Researcher: The target is a 3-hydroxyacyl-ACP dehydratase from Bacteroidota: MTNAQPYIPQQPPFVMVDYLLECSEHSAVTQFSIRPENIFVQNGQLAEPGLIENIAQTAAAQAGFISHKAGLPPPVGFIASIDNLEIFALPAVEKTLTSTVEVTNRVFNVAIISGKVACGGQMLARCEMKIFLQPGE

The starting binder is a nanobody: QVQLQESGGGLVQPGGSLRLSCAASGTTVSLKILGWYRQAPGKERELVASIGLLNNTYYAESVEGRFTISRDNVKNTLYLQMNSLKPEDTAMYYCRDFWSGSWGQGTQVTVSS

Folding the sequences together gives this model.
Amino acid sequence: MTNAQPYIPQQPPFVMVDYLLECSEHSAVTQFSIRPENIFVQNGQLAEPGLIENIAQTAAAQAGFISHKAGLPPPVGFIASIDNLEIFALPAVEKTLTSTVEVTNRVFNVAIISGKVACGGQMLARCEMKIFLQPGE
Amino acid sequence: QVQLQESGGGLVQPGGSLRLSCAASGTTVSLKILGWYRQAPGKERELVASIGLLNNTYYAESVEGRFTISRDNVKNTLYLQMNSLKPEDTAMYYCRDFWSGSWGQGTQVTVSS
């Protein structure tokens, strides 16, 4: 269990992942506890954009972990598309999310990922994302 | 399938220079994170240099100022220019594609007086 913050470019209060539980060249698993003051909390629940951002930051943590192994800072990424989004339920404050991303392909500076978010064994959301990593020269 | 092949190693006197090459196939060297590791006998592999998406670089303290990592997108090849070589640079040198986790087979560099 490793603090995720060094591996993502976001800073408080925009941080949507707490711990990096597992990470490889092809996947990552994160953990996040929903605090009442979180910017995506509405009516005691984490709203849909919070789930999406949690998946995106899990992907960012995966990319940042790989960059860190290379001695480099985390890359900056942009969501280019979100596909096949399904949101099944919204989690209450104080609940803990477990999120998984798998990198299904990389084409030039685009990572194609499959992501899901769960709470207590219940799937809350899943989608596919295309993420532009900021290109070099 | 990603394949990496190192070359350019050899025997050199202290103070000399070598240029290592890592030819890639099944992938490109552009727009990804690549690096050079080395492993001396009885030691673990250590990261020597890396190059990221923005051509930003990292160098281990032991080689900074003496080694230069670069890539040639036309030849699809990663390079390590090694100057002012020292006996402690003696090792098997490996290239790595950080995105795939792939390694080359290595090329031996031996620095001896």

Where do they meet?

Modeller: The complexes are computer models, and every binding outcome is predicted from them rather than measured. Numbering runs sequentially along each chain, without an antibody scheme.

The site centres on a target helix. Binder Ile33 rests against its Ser67, while binder Leu47, Ser50 and Phe98 gather around its Ala70. CDR2 also reaches target Gly71, Leu133 and Pro135, and CDR3 reaches Glu25 and Arg106. In CDR1, Leu31 lies against target Phe108 and Asn109.

Researcher: What does binder Asn55 to Arg do?

Modeller: This CDR2 asparagine has no lasting contact with the target. The mutant shows a predicted loss, so the starting design remains the parent, the best so far on which each mutant is built. Arginine finds no steady partner either, and the contacts leave the loss unexplained.

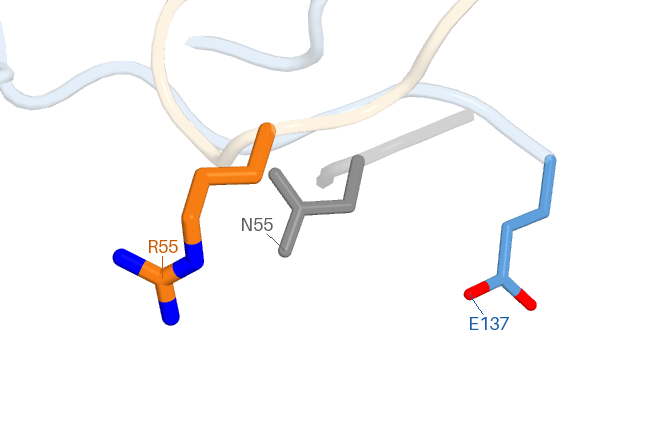
Binder Asn55 to Arg with target Glu137, showing the old side chain in gray, the new in orange and the target in blue. Dashes in these pictures mark polar contacts in a single prediction; the discussion ignores those that don't recur across predictions.

Researcher: And Thr57 to Lys with Trp99 to Tyr?

Modeller: Thr57 in CDR2 grazes target Leu72, and Trp99 in CDR3 lies against target Arg106 and Leu133. The pair brings a predicted gain and is carried forward. Lys57 still only grazes Leu72, while Tyr99 keeps Arg106 and trades Leu133 for Ile66 on the helix. The smaller ring may fit better there, though neither replacement is tested alone.

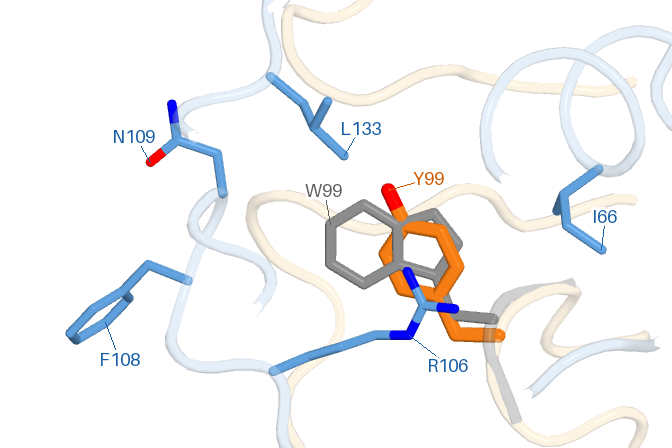
Binder Trp99 to Tyr among target Ile66, Arg106, Phe108, Asn109 and Leu133.

Researcher: What about Ser50 to Met with Ser100 to His?

Modeller: Ser50 in CDR2 sits against target Ala70 and hydrogen-bonds to its backbone; Ser100 in CDR3 brushes target Glu25. The predicted loss is large. The mutant cannot be placed reliably on the target. Methionine is longer and lacks the hydroxyl, a plausible cause, but histidine may contribute.

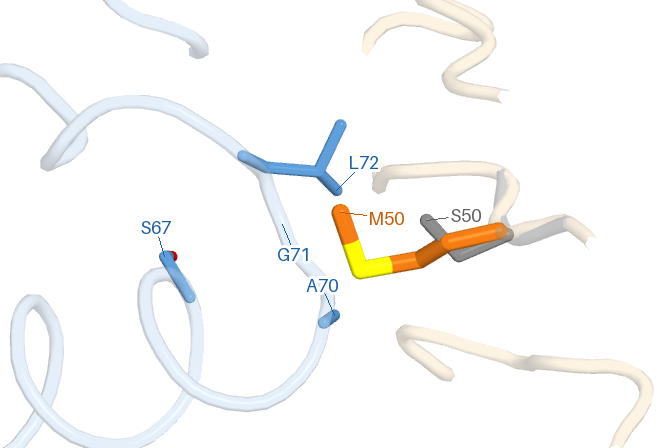
Binder Ser50 to Met, overlaid on the parent's pose, with target Ser67, Ala70, Gly71 and Leu72.

Researcher: How does Leu54 to Trp fare?

Modeller: Leu54 in CDR2 rests on target Pro135. This is a predicted gain, and Trp54 joins the parent. It spreads across target Pro75, Leu133, Gln134 and Pro135, so the broad indole probably covers a largely nonpolar patch that leucine only partly reaches.

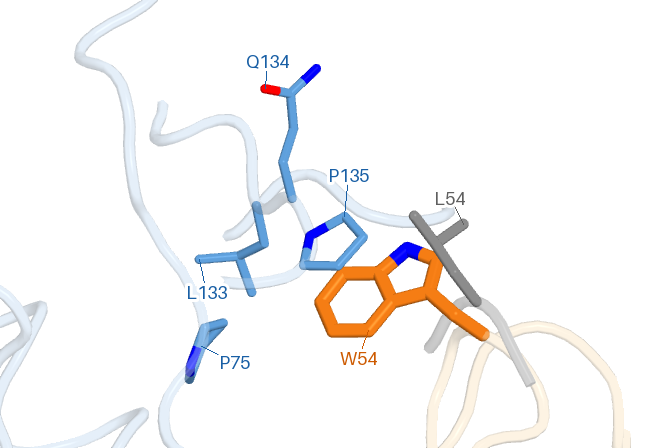
Binder Leu54 to Trp with target Pro75, Leu133, Gln134 and Pro135.

Researcher: Lys32 to Ser together with Gly52 to Ser?

Modeller: Lys32 in CDR1 has no stable target partner, and Gly52 in CDR2 skims target Leu72. A predicted gain follows, and both serines stay. Their contacts are much like those before, so neither the cause nor the responsible replacement is evident.

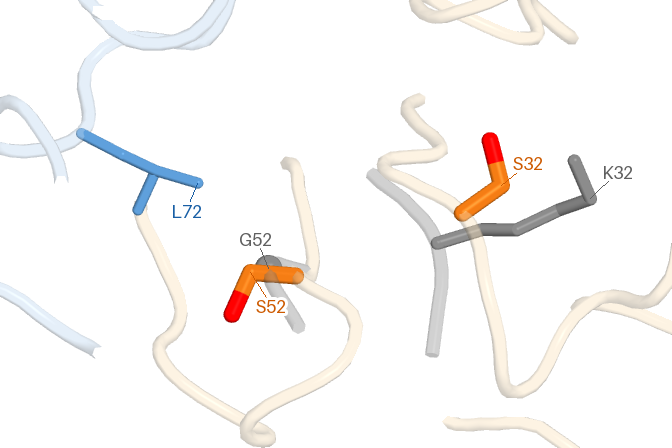
Binder Gly52 to Ser and Lys32 to Ser with target Leu72.

Researcher: What happens with Arg96 to Ser and Phe98 to Leu?

Modeller: Both are in CDR3. Arg96 forms a salt bridge with target Glu25, though it lies near the similarly charged Lys69. Phe98 presses against target Lys69 and Ala70. The result is a predicted loss. Ser96 makes no steady contact, Leu98 keeps the ring's partners, and binder Tyr37 adds a hydrogen bond to the Lys69 backbone. That bond apparently cannot make up for the missing salt bridge, the missing ring, or both.

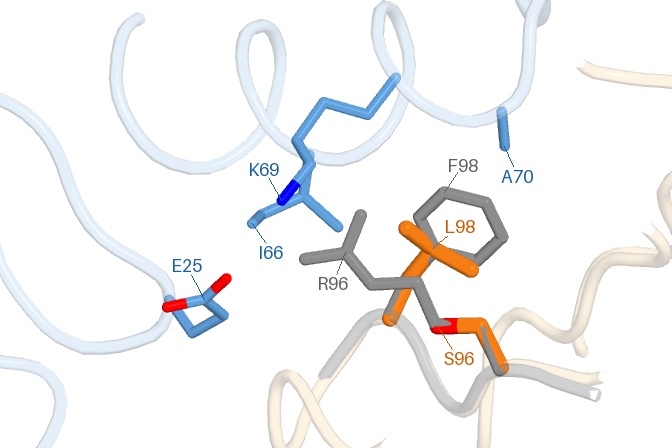
Binder Arg96 to Ser and Phe98 to Leu with target Glu25, Ile66, Lys69 and Ala70.

Researcher: And Gly101 to Ser?

Modeller: This CDR3 glycine lightly touches target Glu25. Replacing it gives a predicted loss. Serine sits more closely against Glu25, perhaps crowding the salt bridge or restricting the binder loop.

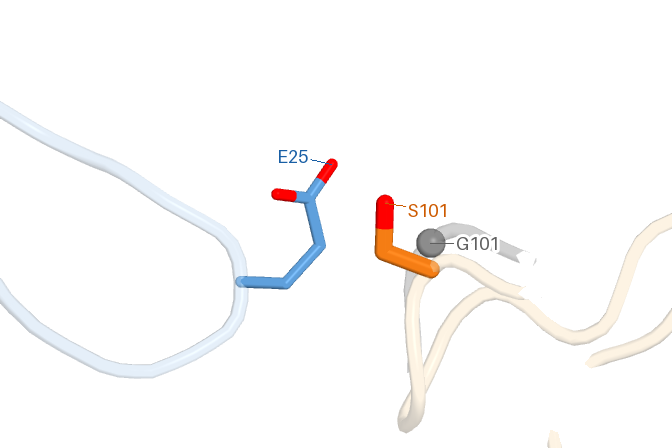
Binder Gly101 to Ser with target Glu25.

Researcher: What of Trp54 to Tyr with Arg96 to Ala?

Modeller: Trp54 covers the patch between target Pro75 and Pro135, and Arg96 pairs with target Glu25. This mutant registers a predicted loss. Tyr54 exchanges Pro75 for target Asn109 and hydrogen-bonds to the Leu133 backbone, while Ala96 has no lasting contact. Both mutants lacking Arg96 fall behind, suggesting that the salt bridge matters, although each carries another replacement.

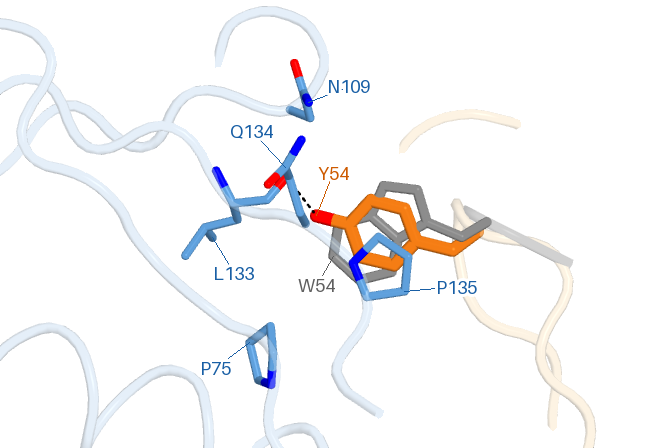
Binder Trp54 to Tyr with target Pro75, Asn109, Leu133, Gln134 and Pro135.

Researcher: Tyr58 to Pro with Tyr99 to Phe?

Modeller: Tyr58 in CDR2 lies over target Gly71, and Tyr99 meets target Ile66 and Arg106. Here there is a large predicted loss. Phe99 keeps the same partners, but Pro58 settles against target Leu72, as do binder Ile33, Ser52 and Asn56. Proline may reshape CDR2, though the hydroxyl missing at 99 could also matter.

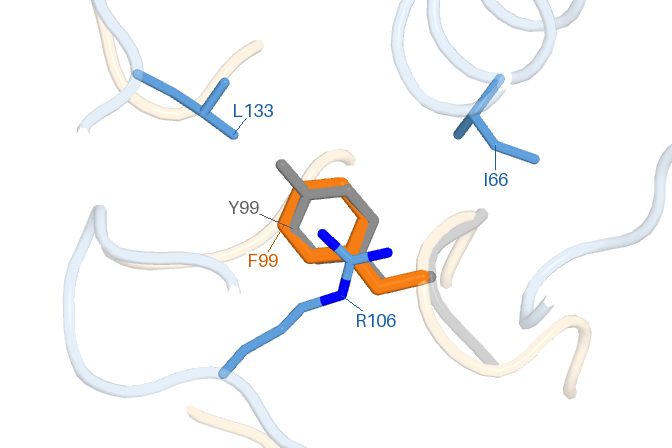
Binder Tyr99 to Phe with target Ile66, Arg106 and Leu133.

Researcher: How about Gly101 to Tyr?

Modeller: The parent's glycine just reaches target Glu25. Tyrosine produces a large predicted loss. Like serine it leans on Glu25, and the greater penalty for the bigger residue suggests that space is tight.

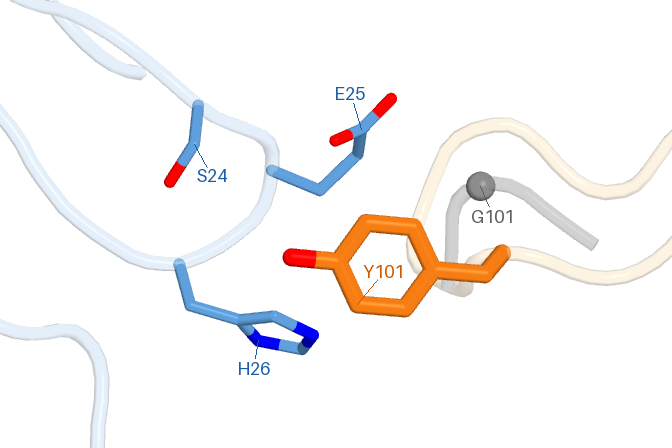
Binder Gly101 to Tyr with target Ser24, Glu25 and His26.

Researcher: What does Trp54 to Leu do in this parent?

Modeller: The indole spans target Pro75, Leu133, Gln134 and Pro135. Reverting it causes a large predicted loss. Leucine retains only Pro135, supporting the idea that this patch rewards broad coverage.

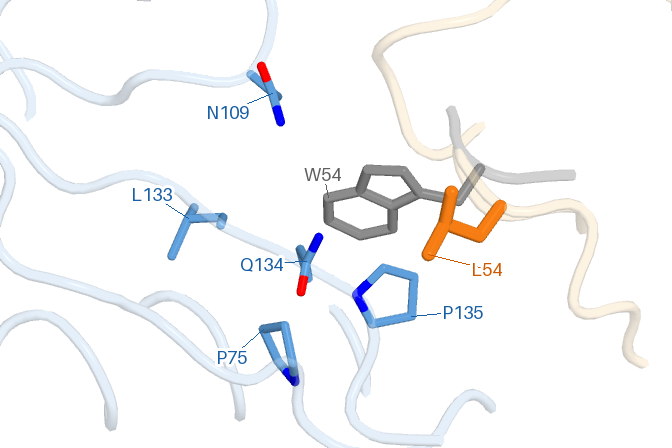
Binder Trp54 to Leu with target Pro75, Asn109, Leu133, Gln134 and Pro135.

Researcher: And Trp54 to Leu combined with Tyr58 to Lys?

Modeller: Trp54 covers that same patch, and Tyr58 covers target Gly71. Again the predicted loss is large. No dependable binding arrangement emerges. Leu54 is costly by itself, so the share due to lysine is unclear.

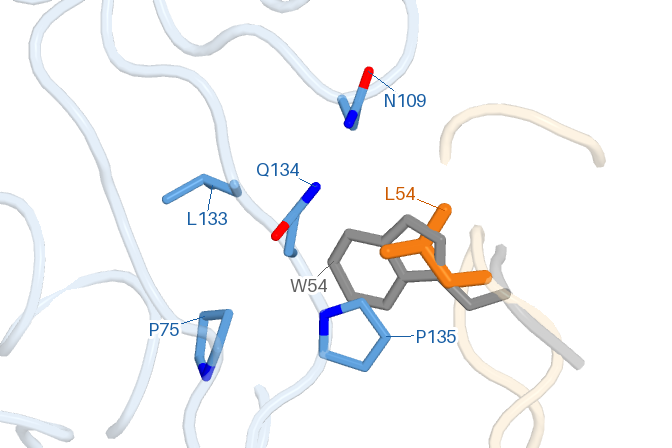
Binder Trp54 to Leu beside target Pro75, Asn109, Leu133, Gln134 and Pro135.

Researcher: What about Ser50 to Asp?

Modeller: Ser50 hydrogen-bonds to the backbone of target Ala70. The mutant suffers a large predicted loss. Its position on the target is uncertain, but a charged aspartate is probably a poor substitute for a small hydroxyl that can donate a hydrogen bond. Methionine likewise adds bulk and cannot donate one.

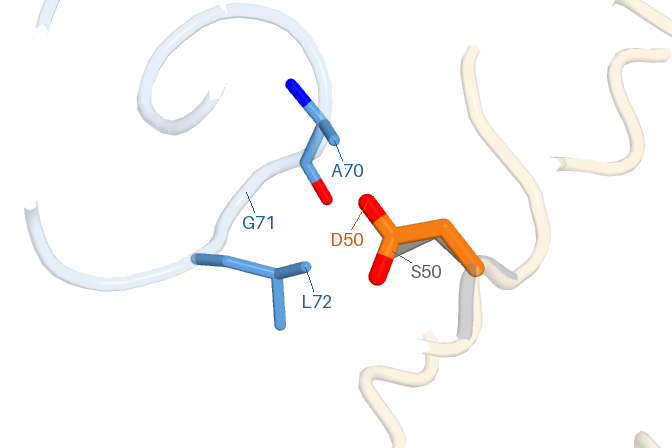
Binder Ser50 to Asp, overlaid on the parent's pose, with target Ala70, Gly71 and Leu72.

Researcher: Phe98 to Ile?

Modeller: The ring rests on target Lys69 and Ala70. Exchanging it leads to a large predicted loss. Isoleucine only brushes target Glu25, Ile66 and Ala70. Binder Arg96 is no longer close to the charge of Lys69, but poorer packing on the helix seems to outweigh that relief.

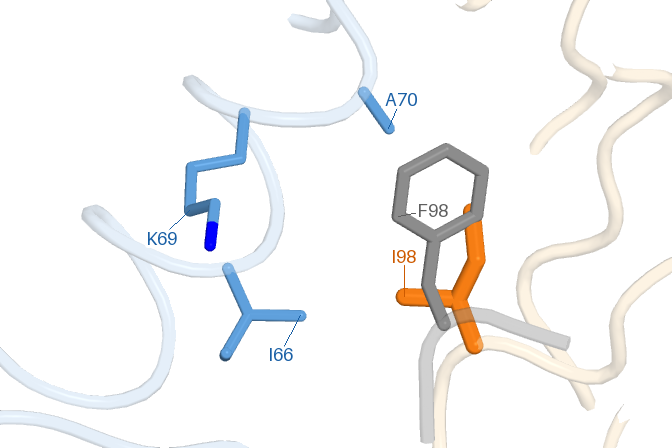
Binder Phe98 to Ile with target Ile66, Lys69 and Ala70.

Researcher: What follows from Ser52 to Ile?

Modeller: Ser52 makes glancing contact with target Leu72. The outcome is a large predicted loss. The complex has no trustworthy arrangement to inspect. Since glycine and serine are both accommodated, branched isoleucine may simply be too bulky.

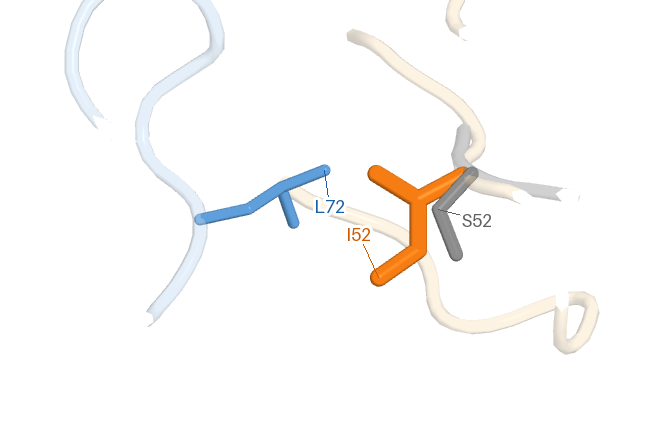
Binder Ser52 to Ile, overlaid on the parent's pose, with target Leu72.

Researcher: And Tyr99 to Ser?

Modeller: Tyr99 lies against target Ile66 and Arg106. A large predicted loss results. Serine merely skims target Glu25, His26 and Arg106, and is probably too short to fill the space that the aromatic residues occupy.

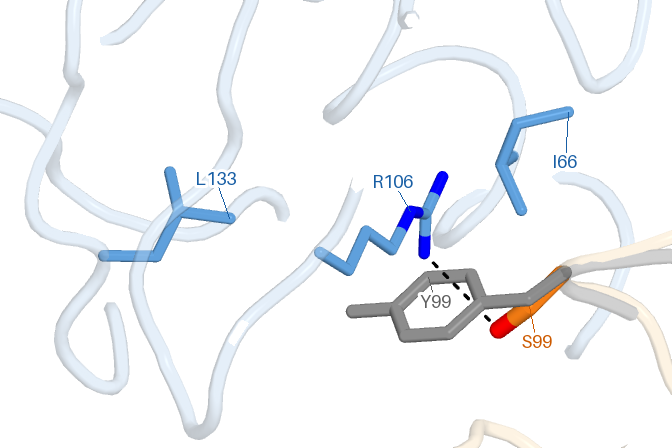
Binder Tyr99 to Ser with target Ile66, Arg106 and Leu133.

Researcher: Which design comes out best overall?

Modeller: The one carrying Lys32 to Ser, Gly52 to Ser, Leu54 to Trp, Thr57 to Lys and Trp99 to Tyr. It shows a large predicted gain over the start, with a confidently modelled interface. Its sequence is: QVQLQESGGGLVQPGGSLRLSCAASGTTVSLSILGWYRQAPGKERELVASISLWNNKYYAESVEGRFTISRDNVKNTLYLQMNSLKPEDTAMYYCRDFYSGSWGQGTQVTVSS

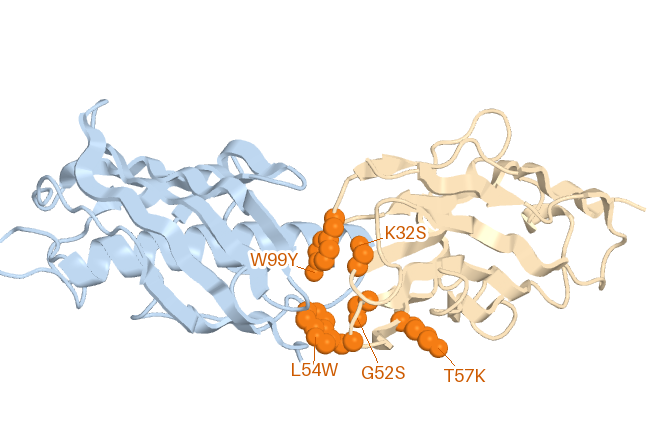
The whole final complex, with the target pale blue, the binder pale orange and the side chains that differ from the start as orange spheres.

Researcher: What does this target want from a binder?

Modeller: The predictions favor aromatic side chains at the main packing sites: Trp54 across the patch between target Pro75 and Pro135, Phe98 against target Lys69 and Ala70, and Tyr99 against target Ile66 and Arg106. They also lean toward keeping Tyr58 over target Gly71 and Arg96 paired with target Glu25, though that evidence comes from paired replacements.

Elsewhere they favor small binder residues: Ser50 for its hydrogen bond to the target backbone, a compact residue such as serine at 52, and glycine at 101. They argue against bulk or negative charge at 50, a large branched residue at 52, a side chain at 101, and giving up the rings at 54, 98 or 99.